Side-chain swaps in a nanobody against a bacterial nucleotidyltransferase domain protein

Our target is a bacterial polymerase beta nucleotidyltransferase domain-containing protein: MNLLKYKKANIIVNRIIRGYKPEKVIVFGSYARGDIHQGSDLDLVIIKNTKKKFLKRMDEVLELCDGEIAVGPLIYTQEEFDRMLSEGNDFLETVVKEGIVVYER

Our starting binder is a nanobody: QVQLQESGGGLVQPGGSLRLSCAASGFTVGFYEMSWVRQAPGEGREWVSSIIGWNSRTYYADSVKGRFTIARDNVKNTLYLLMDSLKSDDTAVYYCARRVIFSGYESWGQGTQVTVSS

Modelled complex:
């Protein structure tokens, strides 16, 4: 509950869940740490099985956002996520270390 | 398959100590909000403690602050509840729980009995 107590962030995550229909949503960064201030980005890693290119996935998610808070969505397939972690990807290691799963289908 | 298995309960005298364990499989405990919840005979479930995120933010019910410590071992994928200064009021079945806030469900173990008798 305290992780996403902010109404606007909850609305946006719910829009993404209903409109994009991902397998999993992970919140990281300031929202996951509880260090939220005005201007904080809602940083998301989203797992979705898709064959679309990375930037197209981002466009599709951002179309569901209302622009009232900044959203930083990164969308990977499960296979991409697992492979990049096994290869030692620094960013995804940080997401695993700091992120919280807030949705899984 | 998500599974949670509690252990470490038992009979203890007032003022005693006990460590509960919750072995998790099918998910990584550090990635989720994890909680201990207890249920005394004839009562509803009472939240005891939670641990959230890799920075290990911890929360406690007022009734257990200063006496109980929640902990997590990410290598063993195990959640702990260290209970000190036990009182008869702490007698309950203790459950380990995993919460996923937008999925509309929680995962629970079968519980472990803690009995504090004078």
């Amino acid at each position: 509950m305290n992780l996403l107590k902010y109404k606007k962030a909850n609305i946006i995550v719910n829009r993404i869940i209903r409109g994009y229909k991902p397998e999993k949503v992970i919140v990281f960064g300031s929202y996951a740490r509880g260090d939220i201030h005005q201007g904080s980005d809602l940083d998301l890693v989203i797992i979705k099985n898709t064959k679309k290119k990375f930037l197209k996935r981002m466009d599709e998610v951002l179309e569901l956002c209302d622009g009232e808070i900044a959203v930083g969505p990164l969308i990977y397939t499960q296979e991409e996520f697992d492979r990049m972690l096994s290869e030692g990807n620094d960013f995804l290691e940080t997401v695993v270390k700091e992120g919280i799963v807030v949705y899984e289908r | 398959q998500v599974q949670l298995q509690e252990s470490g309960g038992g009979l203890v005298q007032p003022g005693g100590s006990l460590r509960l364990s919750c072995a998790a499989s099918g998910f990584t405990v550090g990635f989720y909000e994890m909680s201990w919840v207890r249920q005394a005979p004839g009562e509803g479930r009472e939240w005891v403690s939670s641990i959230i995120g890799w920075n290990s933010r911890t929360y406690y019910a007022d009734s257990v602050k200063g006496r109980f410590t929640i902990a997590r071992d990410n290598v063993k994928n195990t959640l702990y509840l260290l209970m000190d200064s036990l009182k008869s009021d702490d007698t309950a079945v203790y459950y380990c729980a995993r919460r996923v806030i937008f999925s509309g469900y929680e995962s629970w173990g079968q519980g472990t009995q803690v009995t504090v008798s004078s």

The site centres on the target's strand from Ile100 to Glu104. Around it lie a helix bearing Asn10, Val13, Asn14 and Ile17, the helical stretch from Val95 to Glu98, a patch around Arg33, and the N-terminus. The nanobody meets this surface with its three binding loops, CDR1, CDR2 and CDR3. Numbering is sequential along each chain and follows no antibody scheme.

Every structure and outcome here comes from computer predictions of the interface, and none is measured. Each round is compared with the working design, the best variant so far.

We begin with S103P in CDR3, which ranks worse. The binder's Ser103 hydrogen bonds to the backbone of target Glu104, whereas the proline variant cannot be placed reliably. Proline has no hydrogen bond donor and stiffens the loop, and either could matter.

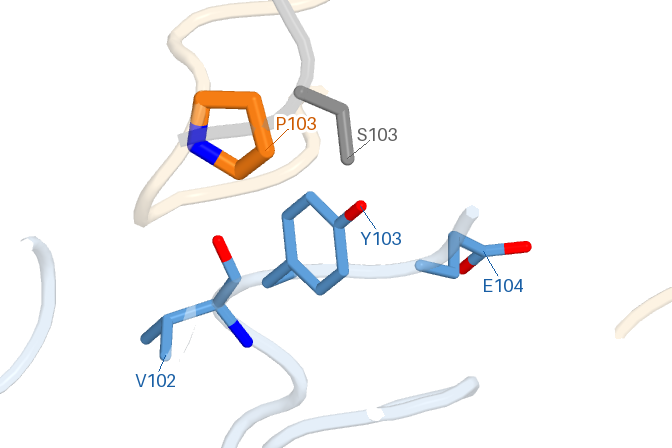
S103P laid onto the earlier pose, with the old side chain gray, the new one orange, and target Val102, Tyr103 and Glu104 blue. Here and below, any dashes link polar atoms that lie close in one sampled model; the text follows the consensus of the predictions, so the two can differ.

Next, E33W in CDR1 is predicted to destabilize the complex. The binder's Glu33 only grazes target Met1, yet tryptophan leaves the binding arrangement uncertain. Its bulk may be hard to accommodate.

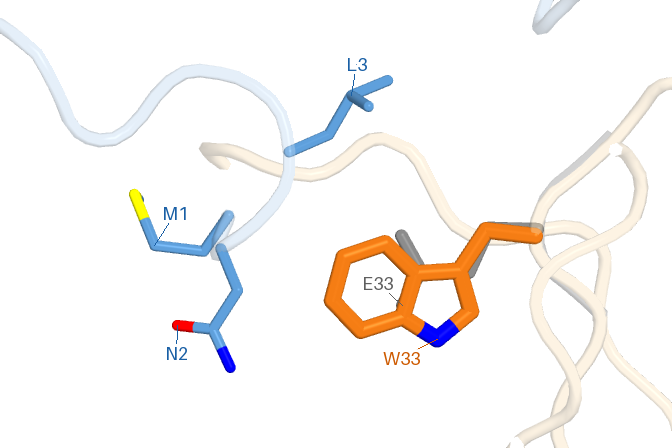
E33W laid onto the earlier pose, near target Met1, Asn2 and Leu3.

With F102Q and S103T together in CDR3, the modelled interaction gets weaker. The binder's Phe102 nestles among target Leu4, Val13, Ile17 and Tyr103, and its backbone hydrogen bonds to that of target Val102. The variant has no dependable pose. Polar glutamine probably suits this greasy pocket poorly, though the threonine may also contribute.

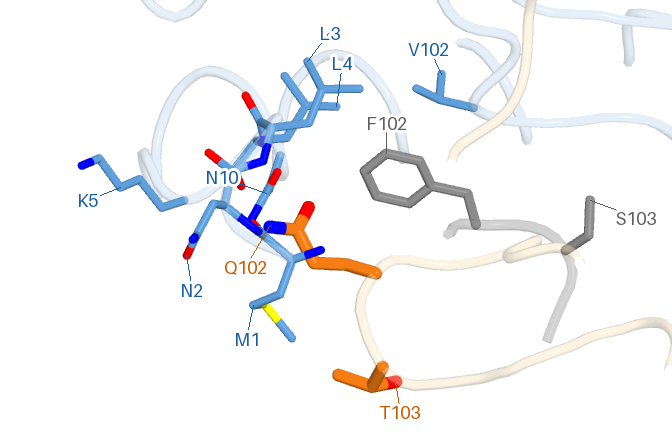
F102Q and S103T laid onto the earlier pose, near the target's N-terminus, Asn10 and Val102.

The swap F31M in CDR1 ranks far better. Methionine keeps phenylalanine's contacts with target Ile26, Val96 and Val101, and the backbone hydrogen bond to Val101, but lets go of Gly99. Elsewhere, binder Ile101 reaches target Leu4. A flexible chain may fit this hydrophobic patch more comfortably than a rigid ring. F31M enters the working design.

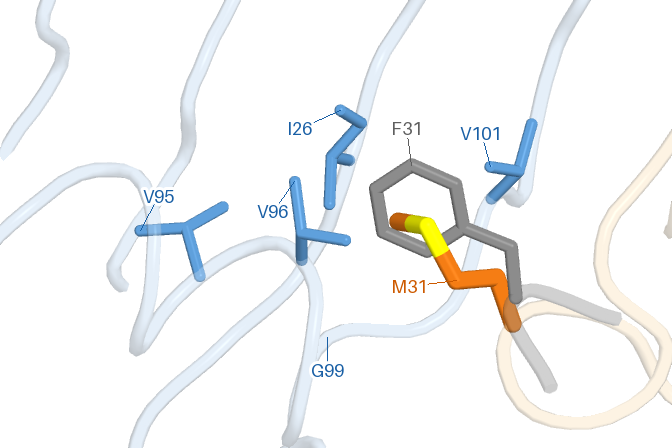
F31M beside target Ile26, Val96, Gly99 and Val101.

In CDR2, W54H with R57D leaves the ranking about level. Histidine trades tryptophan's contact with target Arg33 for a hydrogen bond to the backbone of Lys97, and still touches Glu98. Aspartate loses arginine's hydrogen bonds to the target backbone at Ala32 and Arg33. Gain and loss may cancel, and neither swap is kept.

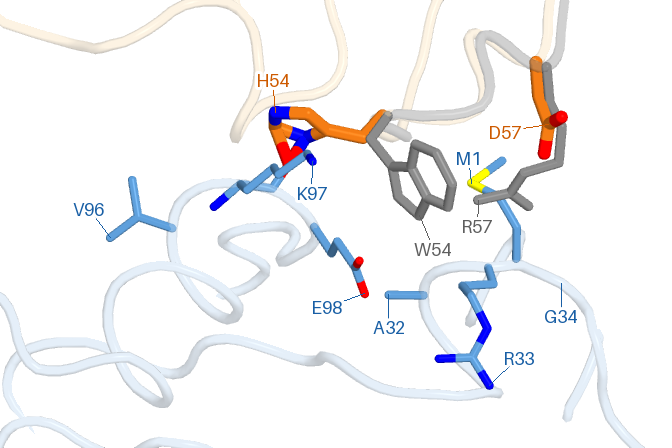
W54H and R57D near target Ala32, Arg33, Lys97 and Glu98.

G30A in CDR1 with G53A in CDR2 is predicted to destabilize the complex greatly. Like the glycines, the alanines only skim target Gly99 and Ile100. However, binder Ile52 leaves target Ile100, and binder Arg57 loses its hydrogen bonds to the target backbone, suggesting that CDR2 shifts.

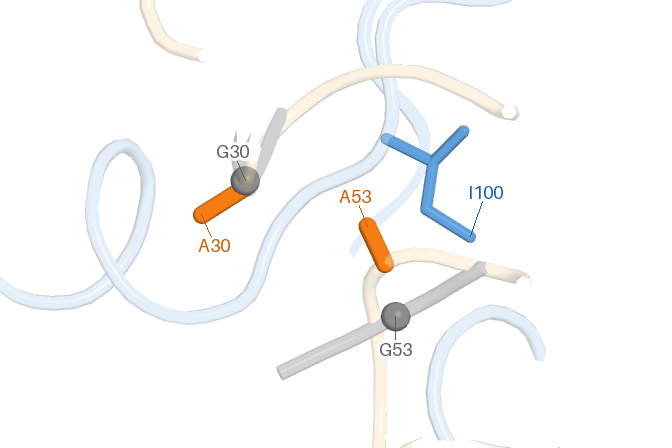
G30A and G53A with target Ile100.

Y32S in CDR1 makes the modelled interaction much weaker. The tyrosine lies against target Val101 and Glu104 and hydrogen bonds to the latter. Serine is probably too short to do the same, and the variant yields no trustworthy pose.

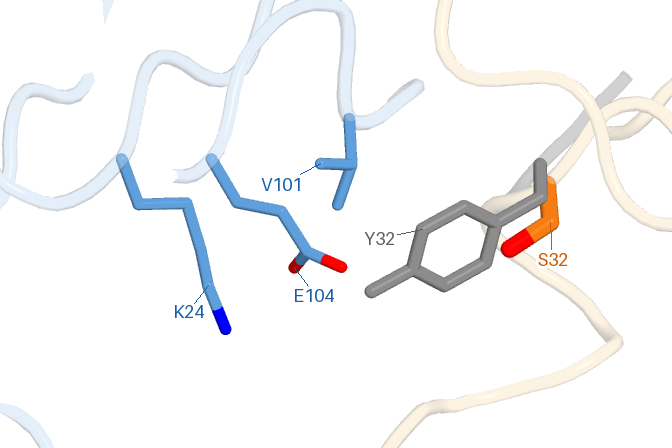
Y32S near target Lys24, Val101 and Glu104.

Pairing W54I in CDR2 with Y105V in CDR3 hardly moves the ranking. Isoleucine rests against target Lys97 and Glu98, where tryptophan meets Arg33 and Glu98. Valine gives up tyrosine's hydrogen bond to the backbone of target Glu104, and binder Ile101 leaves target Leu4. The working design stays as it is.

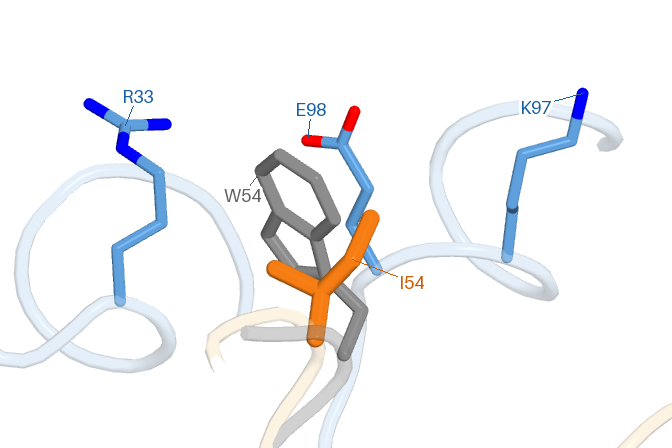
W54I beside target Arg33, Lys97 and Glu98.

G53A on its own ranks worse. Alanine presses more closely on target Ile100 and binder Trp54 reaches target Ala32, but binder Arg57 loses its hydrogen bond to that residue. The added methyl group seems to disturb the loop. The drop is smaller than with G30A included, so that swap probably has a cost too.

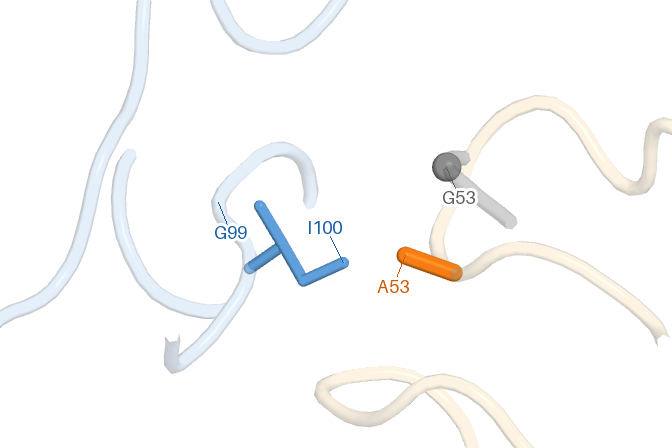
G53A beside target Gly99 and Ile100.

W54I with E106M in CDR3 is predicted to stabilize the complex. Isoleucine again meets target Lys97 and Glu98. The binder's Glu106 has no consistent partner, whereas methionine lies against target Glu104, and binder Val100 gains target Val101. Removing a negative charge near the target's glutamate plausibly helps, though neither swap is tested alone. Both are carried forward.

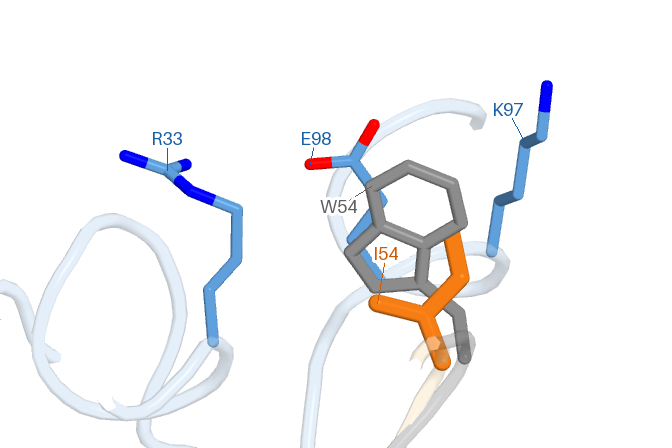
W54I with target Arg33, Lys97 and Glu98.

With I54F, the modelled interaction is essentially unchanged. The ring keeps target Glu98 and exchanges Lys97 for Arg33, apparently an even trade. Isoleucine stays.

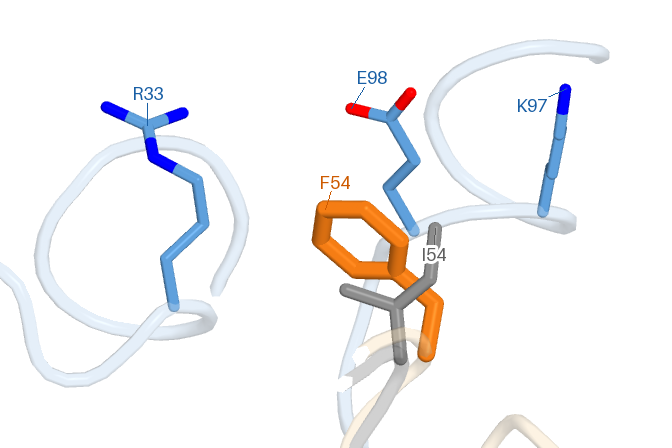
I54F near target Arg33, Lys97 and Glu98.

Back in CDR3, V100N with F102V ranks far worse. The binder's Val100 lies along the target strand from Val101 to Tyr103, while its Phe102 fills the neighbouring pocket. The variant cannot be positioned with confidence, perhaps because one hydrophobic side chain turns polar as the other shrinks.

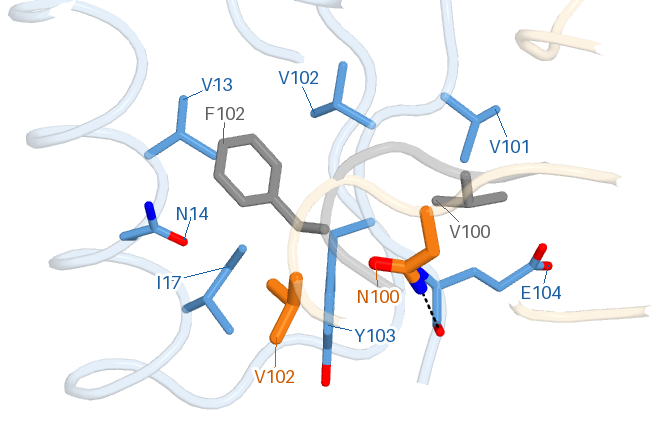
V100N and F102V near target Val13, Ile17 and the strand from Val101 to Glu104.

Y59A in CDR2 with I101F in CDR3 makes the modelled interaction stronger. Alanine sits against target Met1, which tyrosine only brushes. Phenylalanine keeps target Asn2 and exchanges Val102 for Met1. Binder Glu33 now hydrogen bonds to the backbone of target Met1, and binder Ile52 reaches target Leu3. Together the swaps appear to make a better seat for the target's N-terminus, and both join the working design.

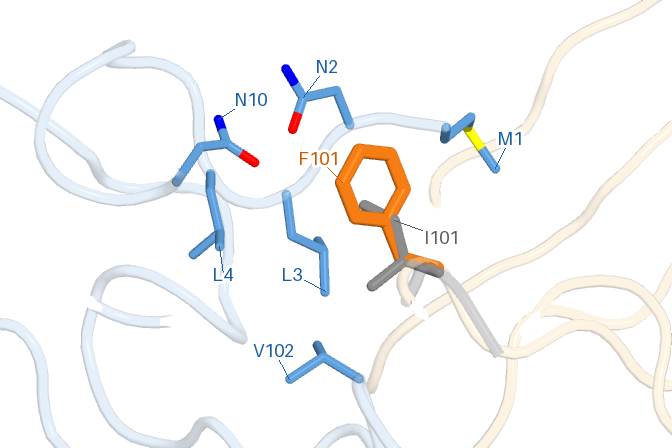
I101F beside target Met1, Asn2, Leu4 and Val102.

F102V alone is predicted to destabilize the complex severely. Valine keeps the backbone hydrogen bond to target Val102 and still touches Ile17 and Tyr103, but no longer reaches Leu4, Asn10, Val13 or Asn14. Binder Glu33 also loses target Met1. Backbone pairing apparently cannot make up for an underfilled pocket.

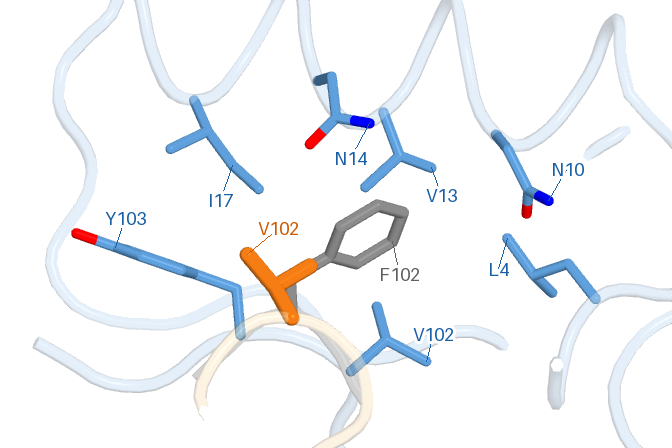
F102V among target Leu4, Val13, Ile17 and Tyr103.

R98Y, at the base of CDR3, ranks worse. Arginine forms a salt bridge with target Glu104, which the neutral tyrosine scarcely reaches, and some packing around target Met1 is lost. The missing charge pair is the likely cause.

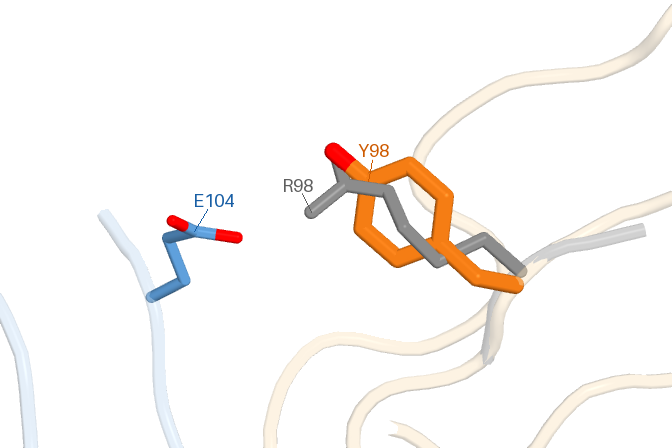
R98Y with target Glu104.

With G53Y and T58A in CDR2, the modelled interaction gets far weaker. Tyrosine leans on target Met1 and Ala32, while alanine loses threonine's faint contact with Met1. Binder Phe101 gains target Leu4, but binder Glu33 and Ile52 lose target Met1 and Leu3, respectively. The large ring may be displacing the N-terminus.

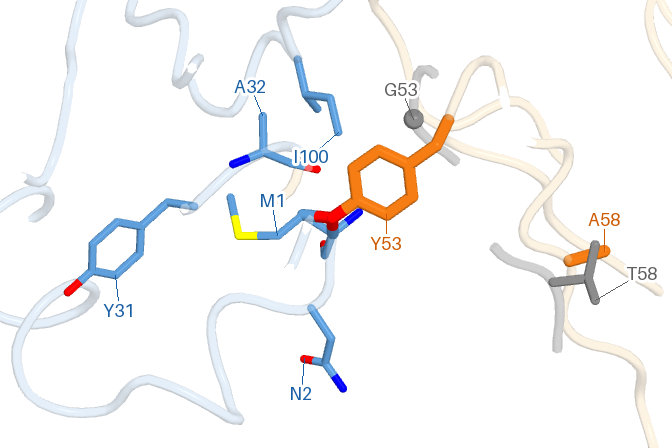
G53Y and T58A near target Met1, Ala32 and Ile100.

F102Y ranks about the same as the working design. Tyrosine occupies the same pocket, keeps the backbone pairing and adds a hydrogen bond to target Asn10, while binder Glu33 loses its packing against target Met1. The hydroxyl brings no evident net gain, so phenylalanine stays.

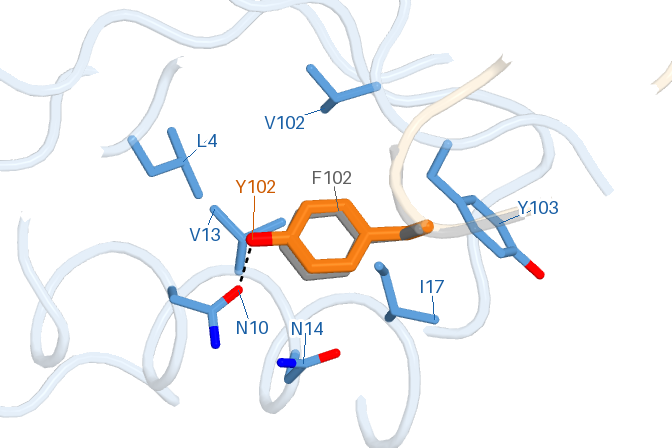
F102Y among target Asn10, Val13, Ile17 and Tyr103.

The best design overall carries F31M, W54I, Y59A, I101F and E106M. It ranks far better than the start, and its interface is predicted with confidence.

Its sequence is: QVQLQESGGGLVQPGGSLRLSCAASGFTVGMYEMSWVRQAPGEGREWVSSIIGINSRTAYADSVKGRFTIARDNVKNTLYLLMDSLKSDDTAVYYCARRVFFSGYMSWGQGTQVTVSS

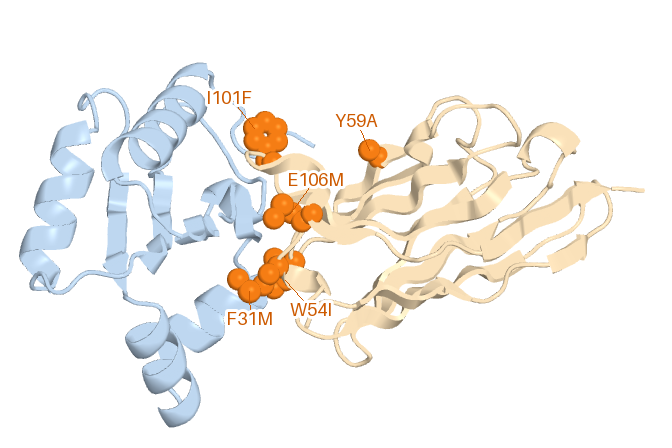
The final complex, with the target pale blue, the binder pale orange and the side chains that differ from the start as orange spheres.

So what does this target want from a binder? The predictions favor backbone pairing with the target strand through binder positions 31 and 102, each supported by hydrophobic packing. Position 31 does better with methionine than phenylalanine, while 102 calls for an aromatic ring, either phenylalanine or tyrosine. Around target Glu104, they favor the binder's Tyr32 and Ser103 for hydrogen bonding and Arg98 for its positive charge.

On the evidence of paired swaps, they also favor hydrophobic residues at binder positions 100 and 106, and a small Ala59 with an aromatic Phe101 against the target's N-terminus. Binder position 54 appears to accept varied side chains.

They argue against enlarging the binder's Gly53, putting tryptophan at 33 or proline at 103, removing the charge at 98, and shrinking the rings at 32 and 102.